Client: My starting design is a 63-residue minibinder against a peptidase S26 domain-containing protein from Pentapetalae.

The binder is: PDFEIVLREGDESRAVARVTLDAGTLRYEVVEEDEEDDEEDDEEFREKARFARAVLRAYLAAR

The target is: MQVLGPSMLPTLNITGDVVLVEHLSHRIGKLGSGDLVLVRSPLDPNRTLTKRIVAMEGDRVTLSLDPTRSFSSRSLVVPKGHVWIQGDNLYVSRDSRHFGPLPYGLIEGKVFMRVWPPNSFGLLG

Here is the predicted structure of the unmutated complex.
Amino acid sequence: MQVLGPSMLPTLNITGDVVLVEHLSHRIGKLGSGDLVLVRSPLDPNRTLTKRIVAMEGDRVTLSLDPTRSFSSRSLVVPKGHVWIQGDNLYVSRDSRHFGPLPYGLIEGKVFMRVWPPNSFGLLG
Amino acid sequence: PDFEIVLREGDESRAVARVTLDAGTLRYEVVEEDEEDDEEDDEEFREKARFARAVLRAYLAAR
């Protein structure tokens, strides 16, 4: 029995969503925190992933490696030319918490609308 | 391309169509399907793609 869903639950379904992606915002530097993006995986160049920008260059992010141990947290400032991305599923996502900041060059577009399934139709982000 | 229509399958995303806006006209390049796909699944996939194209056209016309 499946216990965990894919990395964007509950925002996006495990499978079957059809979304619209636009290719302007990332080219002109109009991405921001909260935007959903299509990215080339830095771990596997044949894979394209959907993740959320959590922090932009110059922002500070704090990581807790063990929420029960306060001394296990660390922070960093997102480097120039990079973003910090995460899946909306806090427990099942390989993202910047795993591979660090993502270079802008790996962002392929902004996911801006879900068109399928019809009961979840609407703008995203 | 200016837009993409993308199907999500687990943690991966697959382009269904790539769309170029050329002089106010949308041009669609449908991404070829894998030969291993079930014919019934292919028909459902094409229906979703047609719907998504109609939505994109309407969205751009309204802006």

How do they fit together?

Consultant: Every structure and outcome here is a computed prediction, with no lab measurement behind it. The binder's first strand pairs with the target strand spanning D17 to H23 through backbone hydrogen bonds. On its second strand, binder E12 forms a salt bridge with target R47, and binder S13 pairs with target T48. The binder's helix lays K48, F51, V55, L56 and Y59 across a hydrophobic target surface that includes V18, L20, F112, V115 and W116. This is our first template, meaning the best design so far, on which each step's replacements are made.

Client: Quick sanity check on E4F+E9K: gain, loss, or wash?

Consultant: A predicted gain, so both enter the template. On the first strand, binder F4 gives up glutamate's hydrogen bond to target H23 but rests against both target H23 and V21, plausibly covering more nonpolar surface. Binder position 9 only grazes the target either way. Binder V6 also reaches target L38, though neither replacement can take sole credit.

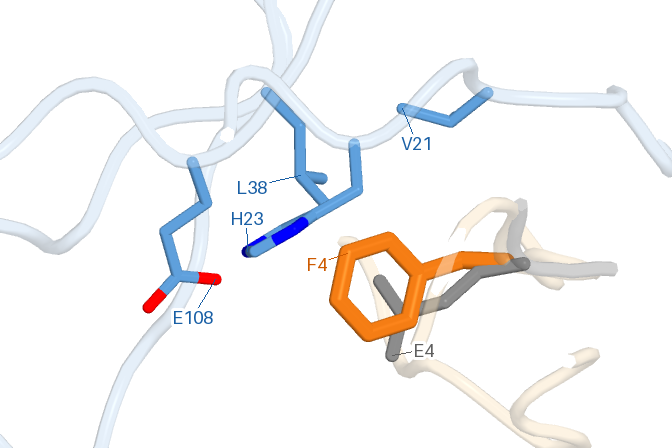
E4F is shown with the old side chain in gray, the new one in orange, and target V21, H23, L38 and E108 in blue. These views use one predicted model apiece and draw its polar contacts as dashes; a bond that most other predictions lack is treated as absent in the text.

Client: Does V6D+L56K reduce the binder's affinity for the target?

Consultant: Yes, predicted affinity falls sharply, and no reliable complex emerges. In the template, binder V6 nestles against target V19, V21 and L38, while binder L56 meets target L20. Burying a charge at either hydrophobic site is probably costly.

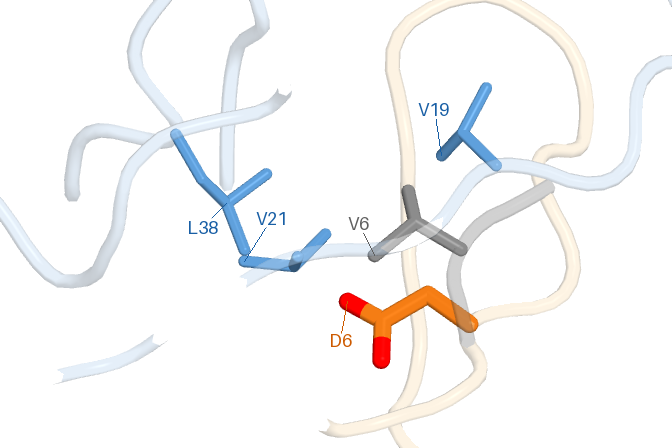
V6D is shown with target V19, V21 and L38.

Client: Estimate whether F4W+L56D improves, impairs, or maintains binding.

Consultant: It likely impairs it severely, as the prediction cannot place the binder with confidence. Tryptophan may be too bulky where binder F4 meets target V21 and H23, and aspartate would put a charge against target L20.

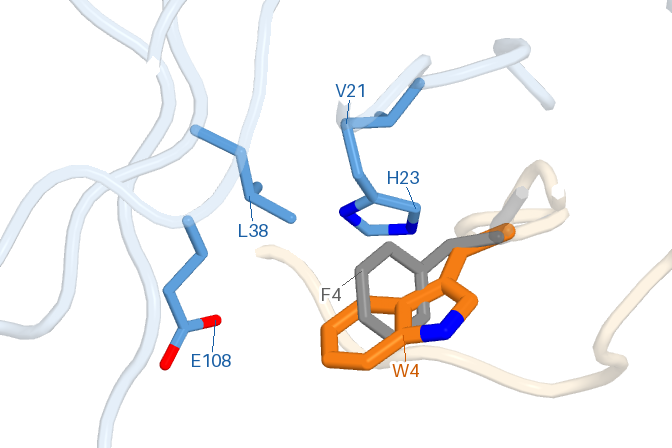
F4W is shown with target V21, H23, L38 and E108.

Client: E44R+R63Q: keep or toss, binding-wise?

Consultant: Either. Predicted binding is about the same, so the template stays. Binder positions 44, in the helix, and 63, at the chain's end, make no lasting target contact before or after. Binder R8 shifts toward target L12, N13 and T15, losing its salt bridge to target D17 at no apparent net cost.

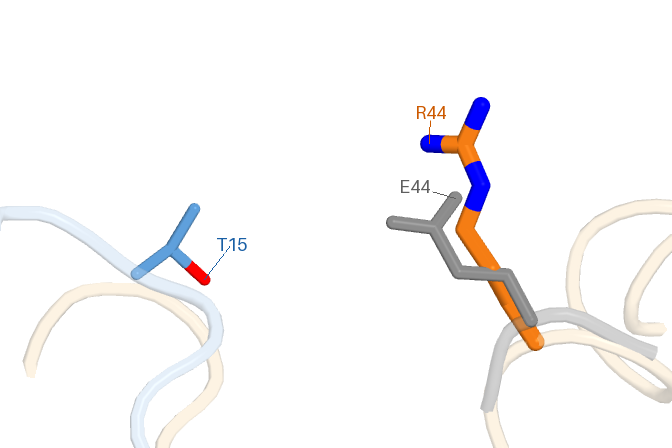
E44R is shown with target T15.

Client: Would I5F+D11N disrupt binding to the target?

Consultant: Yes, modelled binding is badly disrupted, leaving no dependable fit. Binder I5 lies against target L20, where a ring might crowd the paired strands. In the binder's loop, D11 touches target S93 and forms a salt bridge with target K51, which neutral asparagine cannot retain.

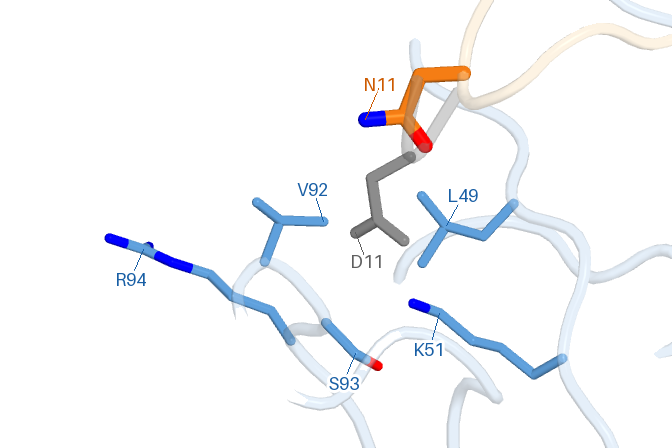
D11N, laid onto the template's pose, is shown with target K51 and S93.

Client: Weaker or stronger: the binder with P1K+L7F?

Consultant: Neither, by prediction, so the template stands. The backbone hydrogen bond from binder P1 to target H23 disappears, while binder F7 settles against target V18, which leucine only brushed. These changes may cancel, or both may matter little.

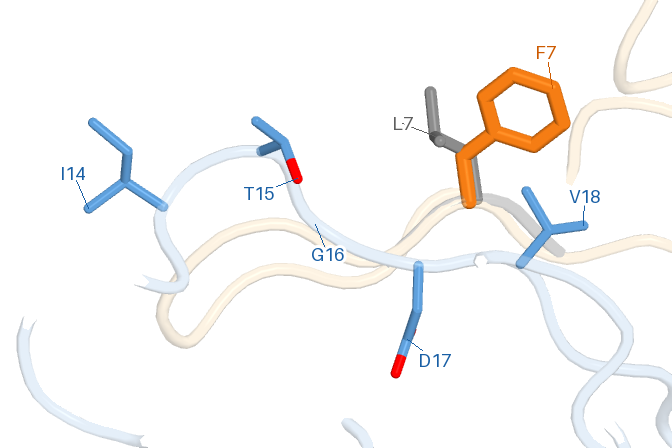
L7F is shown with target G16, D17 and V18.

Client: Quick check on K9V+K48N: gain, loss, or wash?

Consultant: A large predicted loss. Binder position 9 loses its faint contact with target N13 and I14, and binder N48 touches target V18 where lysine lay on target W116. Asparagine may be too short and polar to cover that ring. Binder R8 also loses its salt bridge, but that was tolerated with E44R+R63Q.

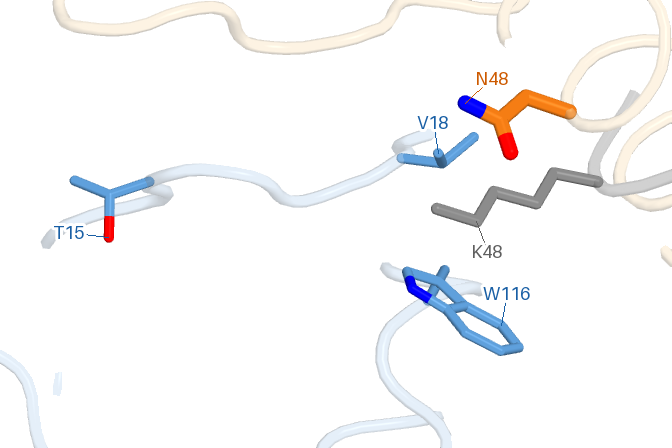
K48N is shown with target T15, V18 and W116.

Client: Does F3E+V6N+L7F+Y59F reduce affinity?

Consultant: Yes, computed affinity drops steeply, and the binder's placement becomes uncertain. Binder F3 lay on target E22 and F112, and binder V6 in its hydrophobic patch, so polar replacements there are plausible culprits. Y59F removes a hydroxyl near target F112, M113 and L123, while L7F was tolerated earlier.

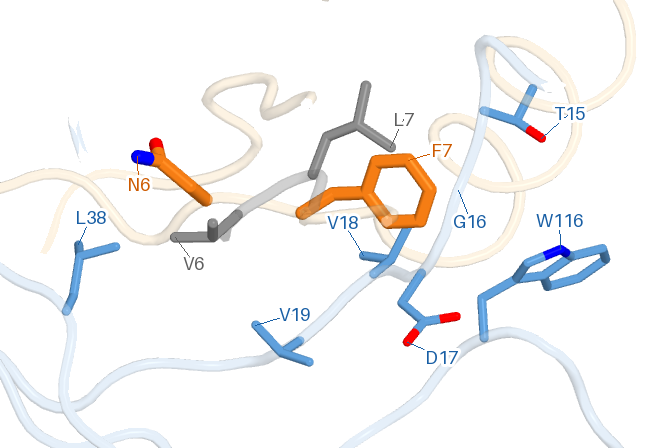
V6N+L7F, laid onto the template's pose, is shown with target V18, V19 and L38.

Client: Estimate whether E12D+L21W improves, impairs, or maintains binding.

Consultant: It likely improves it, according to the prediction, and both join the template. The contacts do not explain why. The shorter binder D12 only skims target R47, losing glutamate's salt bridge, and binder position 21, on the second strand, has no steady target contact with either side chain.

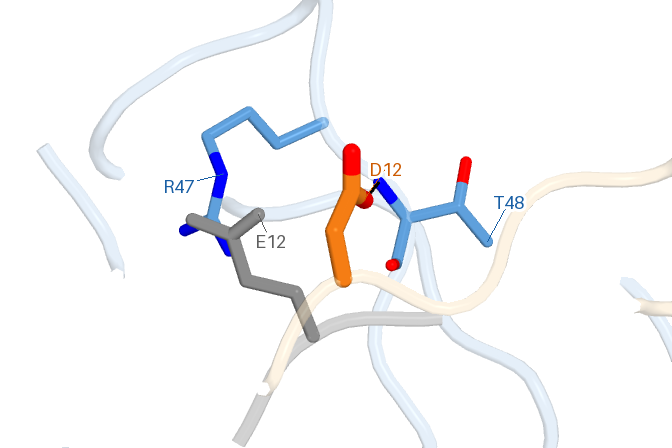
E12D is shown with target R47 and T48.

Client: P1L+V6M: keep or toss?

Consultant: Toss; predicted binding is much worse, with no trustworthy arrangement. Binder P1 had a backbone hydrogen bond to target H23. Methionine keeps binder position 6 hydrophobic, but its longer, flexible chain may fit poorly among target V19, V21 and L38.

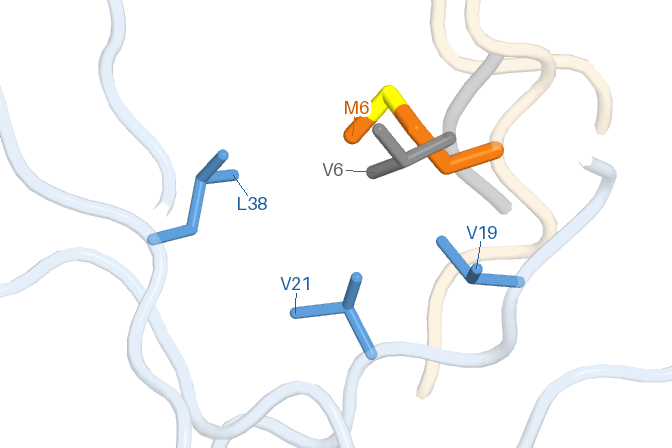
V6M is shown with target V19, V21 and L38.

Client: Would V6I+F51I disrupt binding?

Consultant: Yes, severe disruption is predicted, and the binder finds no clear position. Isoleucine adds just one carbon at binder position 6, so that site may be very tight. However, F51I also removes the helix's aromatic ring from target V115 and W116, and either change could be responsible.

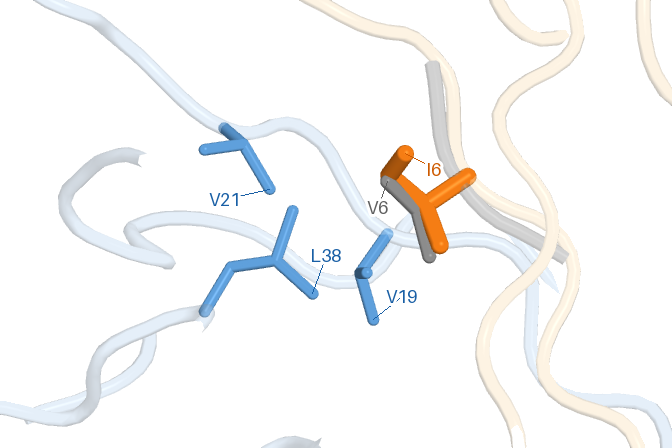
V6I is shown with target V19, V21 and L38.

Client: Weaker or stronger with D2R+S13A?

Consultant: Much weaker, as modelled. Binder R2 keeps aspartate's backbone pairing with target H23 and adds packing there. Binder A13 still pairs with target T48 but loses serine's hydrogen bonds to target T50 and its contact with target L49. Binder V6 also leaves target L38. Those losses may contribute, as may the charge reversal at position 2.

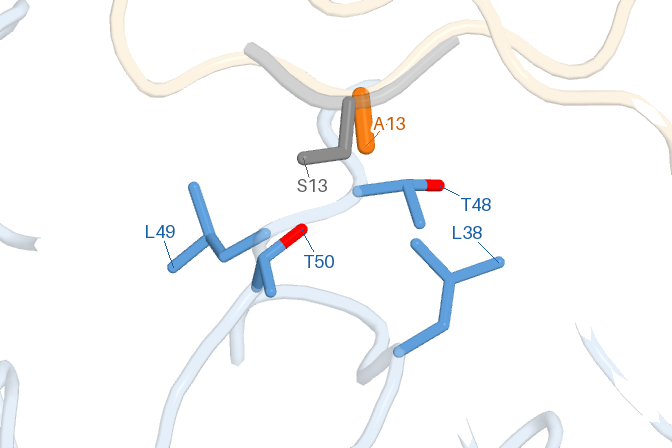
S13A is shown with target L38, T48, L49 and T50.

Client: Sanity check on K9R+S13A+Y28M+K48L: gain, loss, or wash?

Consultant: A computed gain, and all four enter the template. Binder R9 rests on target T15 and hydrogen bonds to its backbone, where lysine hardly reached. Binder L48 keeps lysine's contacts with target V18 and W116 without the charge, which probably suits them. Binder position 28, on the third strand, stays off the interface. Binder A13 sits against target T48 and L49, while binder R8 regains its salt bridge to target D17 and hydrogen bonds to target T50. Serine is therefore dispensable in this setting, though no single replacement can be credited.

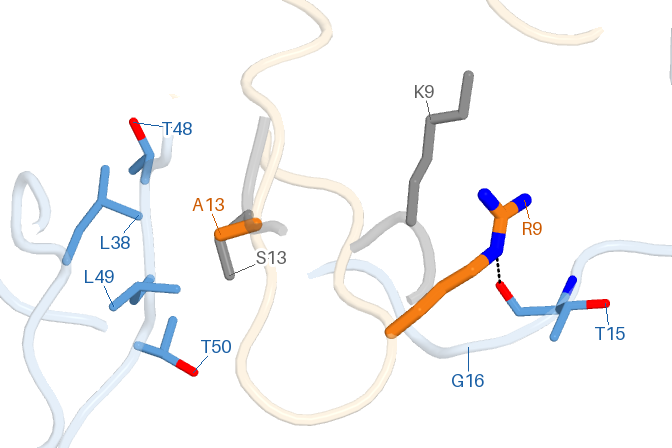
S13A+K9R is shown with target T15, T48, L49 and T50.

Client: Does R8Y+E44Y reduce affinity?

Consultant: Yes, expected affinity is far lower, and no convincing complex forms. Binder R8 reaches across target D17, V19 and T50, and tyrosine lacks both its charge and its flexibility. Binder E44 touches target L12 in this template, so a ring there might also interfere.

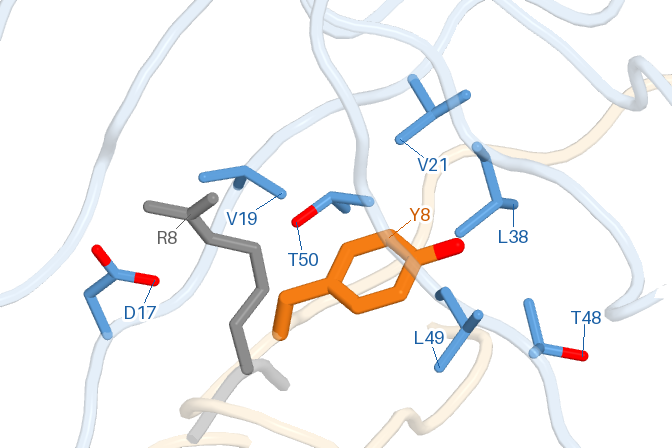
R8Y, laid onto the template's pose, is shown with target D17, V19 and T50.

Client: Your estimate for D11E+E44R: does it improve, impair, or maintain binding?

Consultant: It is predicted to maintain it, so the template is unchanged. Binder E11 keeps aspartate's backbone bond to target T50 and salt bridge to target K51, adding hydrogen bonds to target S93 and the backbone of target D88. Binder R44 touches target L12 as glutamate did. The extra bonds may merely replace bonds to water.

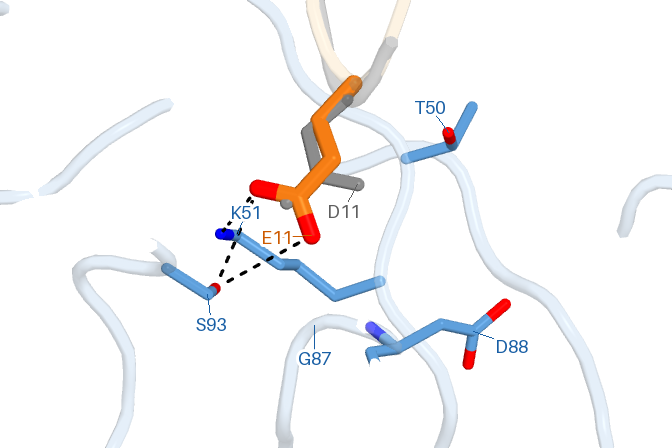
D11E is shown with target T50, K51, D88 and S93.

Client: F3H+R9L+A52G+Y59F: keep or toss?

Consultant: Toss; modelled binding worsens greatly, with no settled pose. Histidine is more polar than binder F3 beside target F112, and leucine cannot make arginine's side-chain bond to target T15. Binder A52 scarcely meets the target, but glycine could loosen the helix, while binder Y59 again loses its hydroxyl.

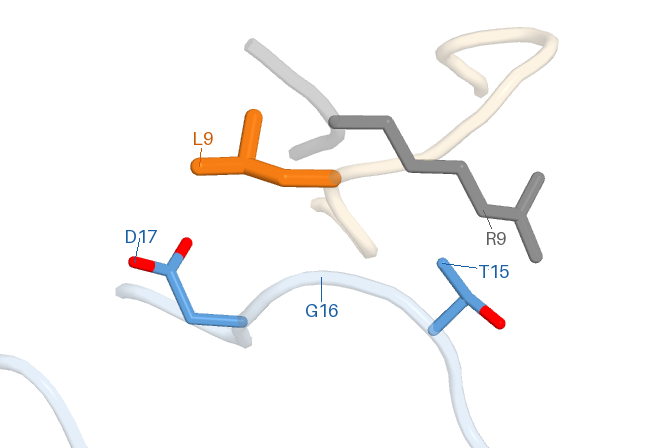
R9L, laid onto the template's pose, is shown with target T15, G16 and D17.

Client: Would F3G+F4L+L7Q+D41N disrupt binding?

Consultant: Yes, heavily, in a prediction that leaves the pose unresolved. The binder's first strand loses the rings that covered target E22, F112, V21 and H23. That seems the likeliest cause, since binder L7 makes only glancing contact and binder D41, in a loop, makes none consistently.

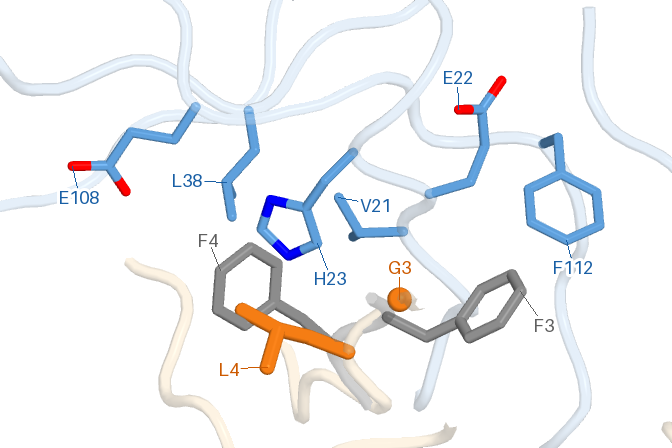
F4L+F3G is shown with target V21, E22, H23 and F112.

Client: Weaker or stronger with F3Y+L56I?

Consultant: Far weaker by prediction, with no reliable placement. Both replacements look conservative, but tyrosine adds a hydroxyl near target E22 and F112, and isoleucine moves the branch of the side chain facing target L20. Exact shape may matter at one or both sites.

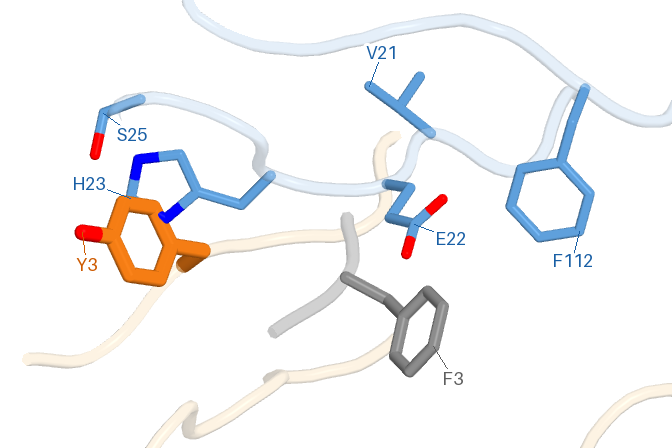
F3Y, laid onto the template's pose, is shown with target E22, H23 and F112.

Client: Which design comes out best overall?

Consultant: The template carrying E4F+E9R+E12D+S13A+L21W+Y28M+K48L, with position 9 changed by way of lysine. It is predicted to bind far better than the start, with a confidently modelled interface.

Its sequence is: PDFFIVLRRGDDARAVARVTWDAGTLRMEVVEEDEEDDEEDDEEFRELARFARAVLRAYLAAR

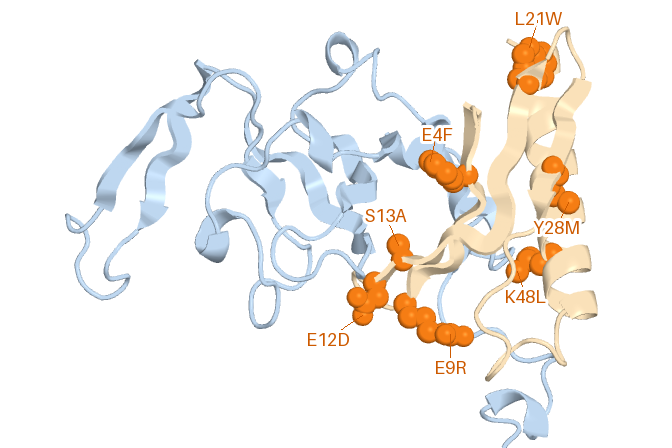
The whole final complex is shown with the target in pale blue, the binder in pale orange, and side chains that differ from the start as orange spheres.

Client: So what does this target want from a binder?

Consultant: The predictions favor a strand paired along target D17 to H23. On it, they favor phenylalanine at binder position 3 against target F112 and at 4 against target V21 and H23, with compact valine at 6 among target V19, V21 and L38. Polar contacts follow in the best design: binder R8 with target D17 and T50, binder R9 with target T15, and salt bridges from binder D11 and D12 to target K51 and R47, respectively. The small binder A13 pairs with target T48.

On the helix, they favor binder L48, F51, V55, L56 and Y59 covering the hydrophobic surface around target L20, F112, V115 and W116.

They disfavor charged or polar replacements at binder positions 3, 6 and 56, and even conservative ones there accompanied large predicted losses. So did removing the charge at binder position 8 or 11, or putting asparagine at 48. Because every step combined replacements, these preferences for individual positions remain inferences.